# Side-chain swaps in a nanobody against an Anoxynatronum protein

The target was the putative Se/S carrier protein-like domain-containing protein from Anoxynatronum.

Target sequence: MNQWLLVFDSTHHAMAAESRLKEKPVEGFVFQMIPTPRQITASCGLSLLLNVDDINHLQQVRQMLADHGIEWAGLYRKEADKENPWRQCYEDC

Starting nanobody, numbered sequentially along the chain: QVQLVESGGGLVQTGDSLRLSCAASGRTDNIYLLGWFRQAPGKERELVAAILVRDDDTYYADFAKGRFTISRDNAKNMLYLRMSSLKPEDTAVYYCAAYEYEEDDDWIKVYEYWGQGTQVTVSS

Folding the sequences together gives this model.
């Protein structure tokens, strides 16, 4: 039920993640490729927006990407704060 | 609203080259990603190549690397796919796609626009 953003080091990894998620859809999970928000410093201009019903679904997505060797550079959570709309998550988001 | 029209498909022989064009019209200001997809009979539609509008960074599917080139002409609102060393396996309907991004305080929305497709047939 929250919006999350996966940020990547390369367009290759971003597109690979999108392809794998299209092959094996996860219930309660919707995703979209978006331009990386300006507030986030990243080497890749594409990011994966995740709309997740349950935090367990997010962990399943992260595990699936890891199982396929798809590297990502960061995970962010959407916040209500207009000035700081994306908060980076390291361990327990 | 964005409308996309593909052209340039046809019947060619193995080893030939072909250039596909996609004309975009309407409100194109918020398009951030353009791409070519293809669909062969009985198969799912698959990404061929994509180009990021911000910096023209490109992505190619493995089967396209070294043979296909995506490019665009911003002044003419055109997207191109140059295909060389064509093989019978490249036979498909090729689609142009455009992705529009919108964000406000409460939501982020992506809109996808698709052309009608252009047939490419590669004979032996």
């Amino acid at each position: 039920m929250n919006q999350w953003l996966l940020v990547f080091d390369s367009t290759h990894h971003a597109m690979a993640a999108e392809s794998r998620l299209k092959e094996k859809p996860v219930e309660g999970f919707v995703f979209q490729m978006i331009p990386t928000p300006r507030q986030i410093t990243a080497s890749c201009g594409l990011s994966l927006l995740l709309n997740v019903d349950d935090i367990n679904h997010l962990q399943q997505v992260r595990q699936m990407l890891a199982d396929h060797g798809i590297e990502w550079a960061g995970l962010y959570r959407k916040e209500a704060d207009k000035e700081n709309p994306w908060r980076q998550c390291y361990e327990d988001c | 609203q964005v409308q996309l029209v593909e052209s340039g498909g046809g019947l060619v022989q193995t080893g030939d080259s072909l250039r596909l064009s996609c004309a975009a019209s309407g409100r194109t200001d918020n398009i951030y990603l353009l791409g070519w997809f293809r669909q062969a009979p009985g198969k799912e539609r698959e990404l061929v190549a994509a180009i990021l509008v911000r910096d023209d960074d490109t992505y190619y599917a493995d089967f396209a690397k070294g043979r296909f080139t995506i490019s665009r002409d911003n002044a003419k609102n055109m997207l191109y796919l140059r295909m060389s060393s064509l093989k019978p396996e490249d036979t498909a309907v090729y689609y142009c796609a455009a992705y529009e991004y919108e964000e406000d305080d409460d939501w982020i929305k992506v809109y996808e626009y698709w052309g009608q497709g252009t047939q490419v047939t590669v004979s032996s």

Every structure and outcome below came from prediction, not from a binding measurement.

Mutant 1. Once Y59M was introduced, the predicted interaction weakened relative to the starting nanobody, the first reference. The binder's Tyr59, in CDR2, had rested against the target's helical residues His12 and Met15. With methionine the complex could not be modelled reliably, which suggested that a flexible, nonpolar chain was a poor substitute there.

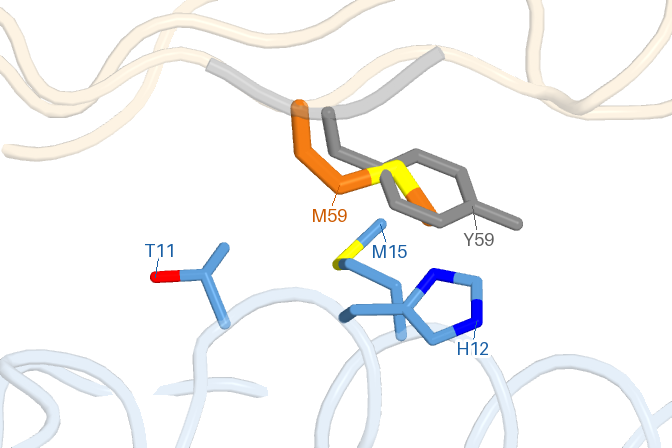
Y59M beside target Thr11, His12 and Met15, with the old side chain gray, the new one orange and target residues blue. These views use one predicted model apiece and draw its polar contacts as dashes; the description keeps to bonds found in a majority of the models.

Mutant 2. With D57L and V110Q applied, predicted binding was reduced. The binder's Asp57 had hydrogen-bonded to target Thr11, and its Val110, in CDR3, had leaned on target Gln32. A leucine side chain cannot make that hydrogen bond, but without a dependable structure the loss could not be assigned to either swap.

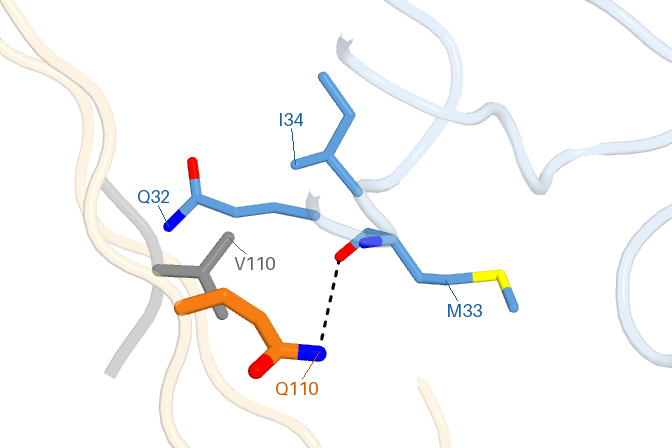
V110Q beside target Gln32, Met33 and Ile34.

Mutant 3. The computed effect of D57N on binding, judged against the reference, was a reduction. No trustworthy binding arrangement emerged. Asparagine has nearly the shape of aspartate but no charge, so the carboxylate, a stronger hydrogen-bond acceptor, probably suited target Thr11 better.

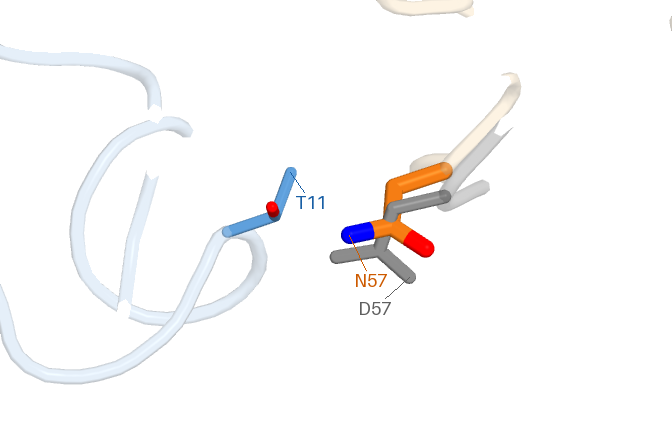
D57N beside target Thr11.

Mutant 4. When L52F and R54K were applied, predicted binding went down. In the binder's CDR2, Leu52 had sat against target Gly45 and Leu46, while Arg54 had only grazed target Thr36, Cys44 and Gly45. The phenyl ring may have crowded this spot, but the mutant's placement was uncertain and the lysine could also have contributed.

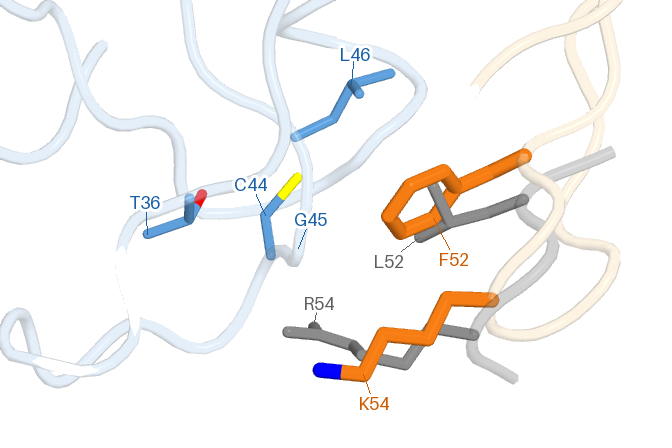
L52F and R54K beside target Thr36, Cys44, Gly45 and Leu46.

Mutant 5. Incorporating Y59H and V110S left predicted affinity about the same. The binder's His59 kept the tyrosine's partners, target His12 and Met15, and also reached Thr11. Its Ser110 stayed against target Gln32, added a hydrogen bond to it through the binder backbone, and bonded to the backbone of target Met33. Binder Leu33 and Leu47 also met target Met15. These extra contacts brought no clear advantage, and the reference stood.

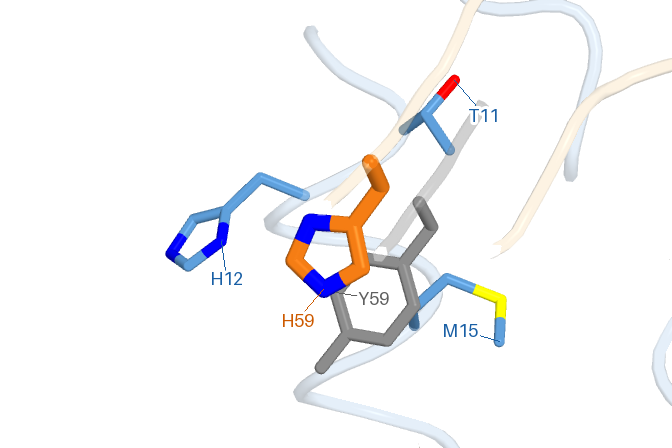
Y59H beside target Thr11, His12 and Met15.

Mutant 6. When L52N was modelled, it came out roughly level with the reference and was not kept. Asparagine gave up the leucine's packing on target Gly45 and Leu46, merely brushing that region. The binder's Asp57, however, gained packing against target Thr11 and a hydrogen bond to its backbone, perhaps offsetting the loss.

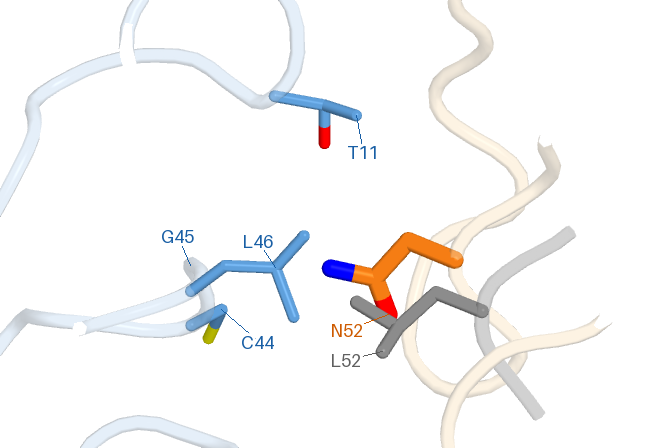
L52N beside target Thr11, Cys44, Gly45 and Leu46.

Mutant 7. Once L52V was introduced, the predicted interaction strengthened, and this mutant became the reference. The binder's Val52 let go of target Gly45 but stayed on Leu46, which binder Leu33 now touched as well. Valine is shorter than leucine and, unlike asparagine, nonpolar, so it may have let the two surfaces settle together while preserving a hydrophobic contact.

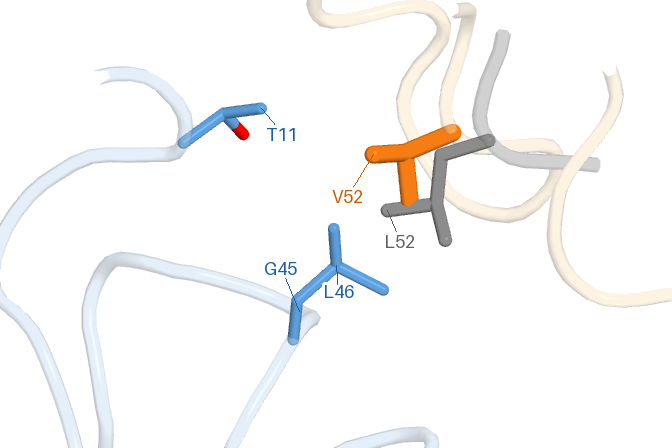
L52V beside target Thr11, Gly45 and Leu46.

Mutant 8. With Y32V and V110Q applied, predicted binding was greatly reduced, and no credible complex was obtained. The binder's Tyr32, in CDR1, had covered target Met33, Ile34, Pro35 and Leu46 and hydrogen-bonded to the Met33 backbone. Valine was probably too small to span that hydrophobic patch, although replacing Val110 beside target Gln32 may have added to the damage.

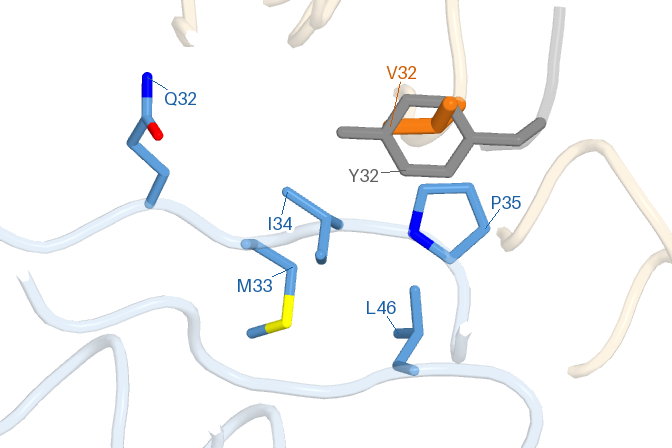
Y32V beside target Gln32, Met33, Ile34, Pro35 and Leu46.

Mutant 9. The computed effect of Y32F and Y111T on binding was an improvement, and both entered the reference. The binder's Phe32 lost the hydrogen bond to target Met33 but covered the same hydrophobic patch, so the hydroxyl appeared dispensable. Binder residue 111 had no lasting contact with the target before or after. The contacts did not explain the gain or show which swap produced it.

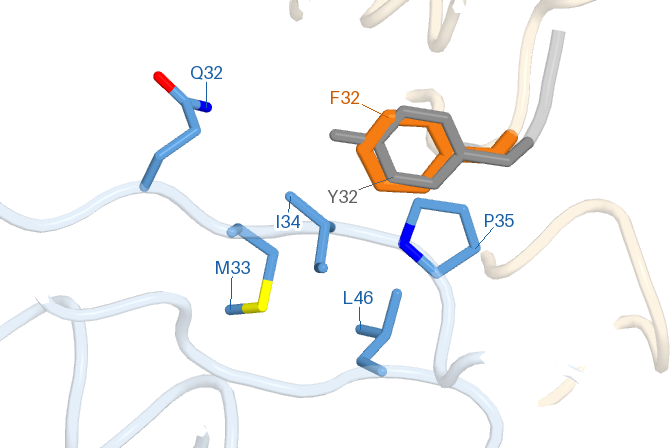
Y32F beside target Gln32, Met33, Ile34, Pro35 and Leu46.

Mutant 10. When Y99R was applied, predicted binding went up, and the swap was carried forward. The binder's Tyr99, in CDR3, had not consistently engaged the target, whereas Arg99 formed a salt bridge with Glu18 on a target helix. That attraction apparently outweighed any repulsion from the target's nearby Lys22.

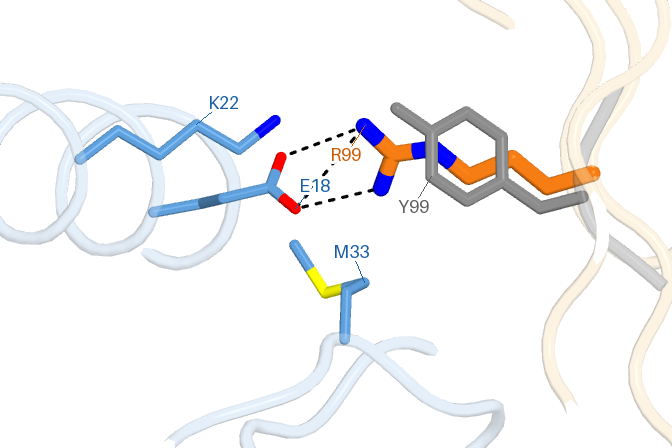
Y99R beside target Glu18, Lys22 and Met33.

Mutant 11. Incorporating F32W and R54Y sharply reduced predicted affinity. The binder's Trp32 touched the same target residues as phenylalanine. Its Arg54 had by now acquired a hydrogen bond to the backbone of target Thr36, which Tyr54 lost, only skimming target Gly45. The missing bond, a poorer fit of the bulky indole, or both could have been responsible.

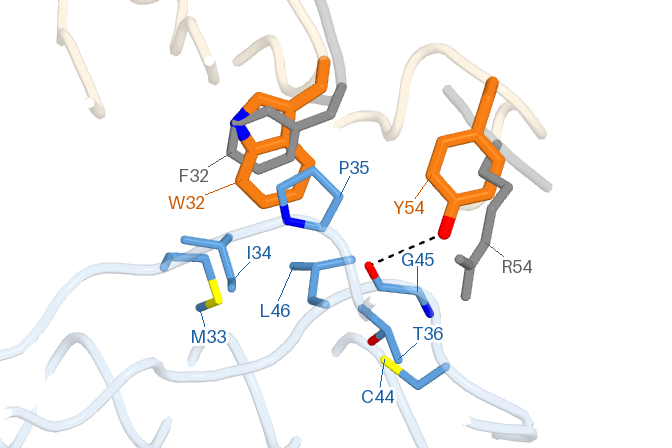
F32W and R54Y beside target Met33 to Thr36 and Cys44 to Leu46.

Mutant 12. When R54L and V110I were modelled, the mutant came out behind the reference. The binder's Ile110 preserved the contact with target Gln32, but Leu54 lost the bond to target Thr36 and found no steady partner. Leucine's lack of a side-chain donor offered a plausible explanation, though the two swaps were not separated.

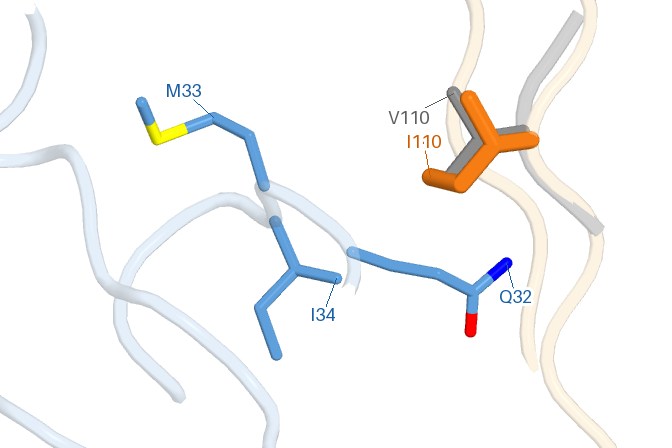
V110I beside target Gln32, Met33 and Ile34.

Mutant 13. Once R54K and V110A were introduced, the predicted interaction weakened. The binder's Lys54 kept the positive charge yet lost the bond to target Thr36, hinting that arginine's reach and guanidinium group mattered. Its Ala110 still touched target Gln32, but binder Ile108 came away from target Leu49, another possible source of the decline.

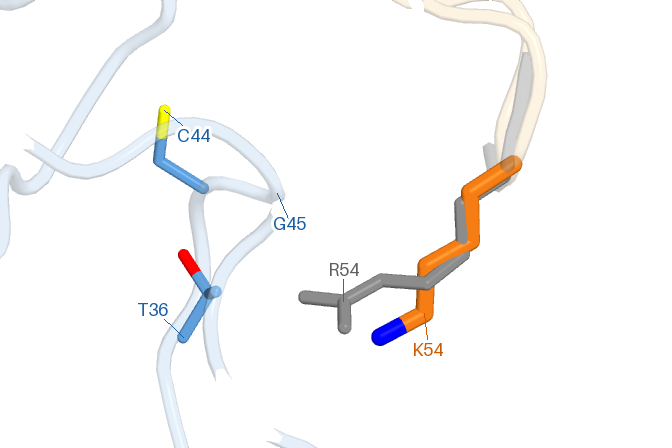
R54K beside target Thr36, Cys44 and Gly45.

Mutant 14. With F32L and Y59E applied, predicted binding was reduced. The binder's Leu32 retained the phenylalanine's partners. Its Glu59 stayed against target His12 and Met15 and added a hydrogen bond to His12, while binder Ala50 reached Met15. These contacts did not account for the decline; leucine may simply have covered the hydrophobic patch less fully than a flat ring.

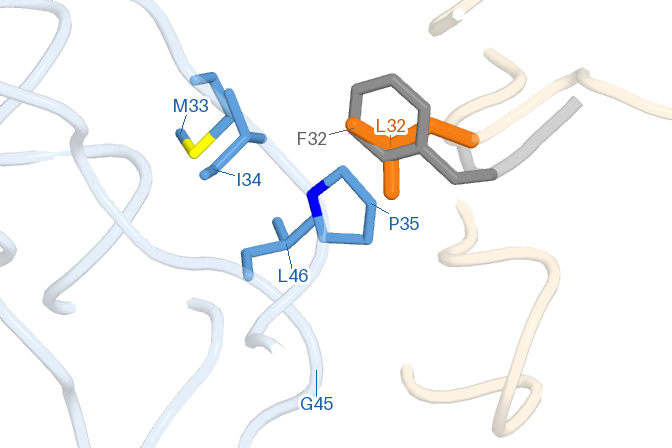
F32L beside target Met33, Ile34, Pro35, Gly45 and Leu46.

Mutant 15. The computed effect of D57N and R99M on binding, judged against the reference, was a reduction. The binder's Asn57 lost the hydrogen bond to target Thr11, and its uncharged Met99 lost the salt bridge to target Glu18, leaving only glancing contacts. D57N had already been unfavorable alone, so the separate cost of R99M remained unknown.

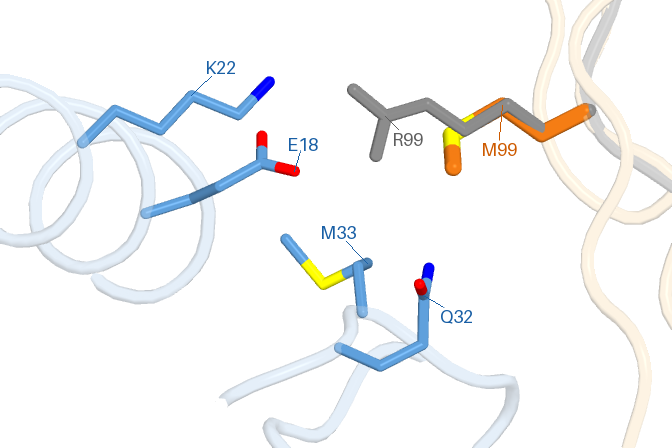
R99M beside target Glu18, Lys22, Gln32 and Met33.

Mutant 16. When F32K was applied, predicted binding fell steeply. The binder's Lys32 left the hydrophobic patch, scarcely reaching target Pro35, probably because burying a charge there was costly. The nanobody shifted: its Leu33 and Leu47 found new contacts, but its Val52, Asp57 and Tyr59 lost their holds on target Leu46, Thr11 and His12, respectively.

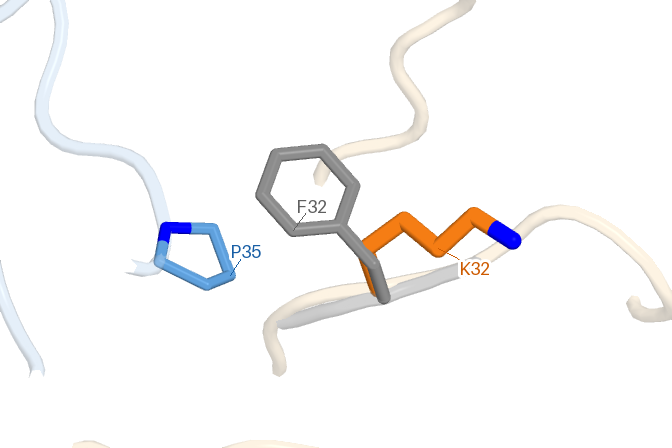
F32K beside target Pro35, with the old binder laid onto the new pose.

Mutant 17. Incorporating D55T did not appreciably alter predicted affinity, and the reference was retained. The binder's Asp55 had lightly touched Ser43 and Gly45 in a target loop. Thr55 nestled against target Cys44 and hydrogen-bonded to its backbone, and binder Val52 and Asp57 gained contacts too. As in mutant 5, additional contacts did not ensure a better prediction.

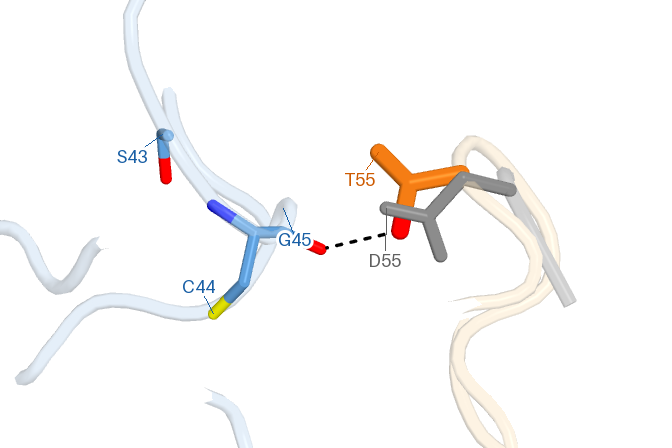
D55T beside target Ser43, Cys44 and Gly45.

Mutant 18. When Y59E and Y101F were modelled, the mutant came out ahead of the reference and replaced it. The binder's Glu59 again hydrogen-bonded to target His12 while lying against His12 and Met15, and binder Ala50 again reached Met15. In CDR3, Phe101 kept the tyrosine's place on target Ile34 and Pro35. The contrast with mutant 14 cast suspicion on F32L there, but neither swap here could be credited alone.

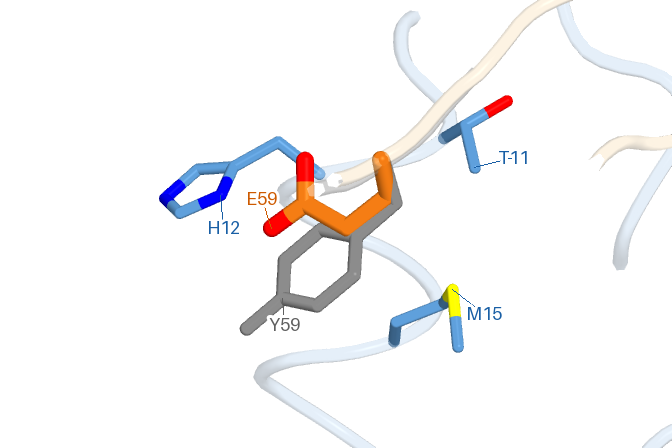
Y59E beside target Thr11, His12 and Met15.

Mutant 18 was the best design overall. It carried Y32F, L52V, Y59E, Y99R, Y101F and Y111T, had a confidently modelled interface, and was predicted to bind far better than the starting nanobody.

Final sequence: QVQLVESGGGLVQTGDSLRLSCAASGRTDNIFLLGWFRQAPGKERELVAAIVVRDDDTEYADFAKGRFTISRDNAKNMLYLRMSSLKPEDTAVYYCAAREFEEDDDWIKVTEYWGQGTQVTVSS

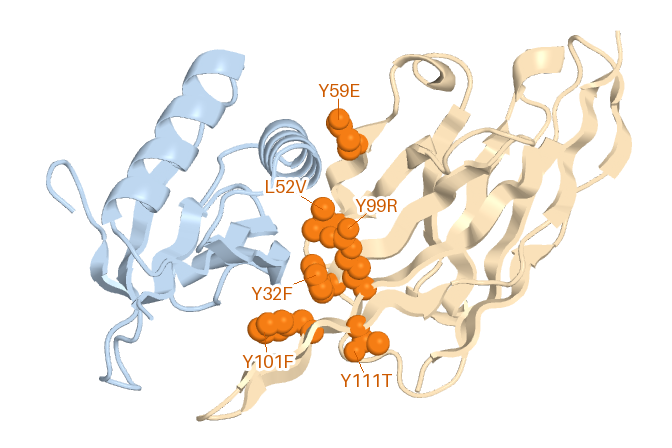
The final complex, with the target pale blue, the binder pale orange and side chains that differ from the start as orange spheres.

The predictions favored a binder that covered the target's Met33, Ile34, Pro35 and Leu46 with well-fitted nonpolar groups: phenylalanine at binder position 32, an aromatic ring at 101 and a compact valine at 52. The binder's Ile108 and Val110 extended the packing to target Leu49 and Gln32, while its Leu47 and Ala50 met target Met15.

Around these, the predictions favored specific polar partners: binder Arg54 for the backbone of target Thr36, Asp57 for target Thr11 and Arg99 for target Glu18. The unchanged Asp105 paired with target Lys82. Binder position 59 seemed to suit a side chain that could lie against target His12 and Met15 while carrying a polar group.

The clearest swaps to avoid were lysine at binder position 32, asparagine at 57 and methionine at 59, each predicted to weaken binding on its own. Aliphatic residues or tryptophan at 32, phenylalanine at 52, glutamine at 110 and every tested replacement of Arg54 were also disfavored, although that evidence came only from paired swaps.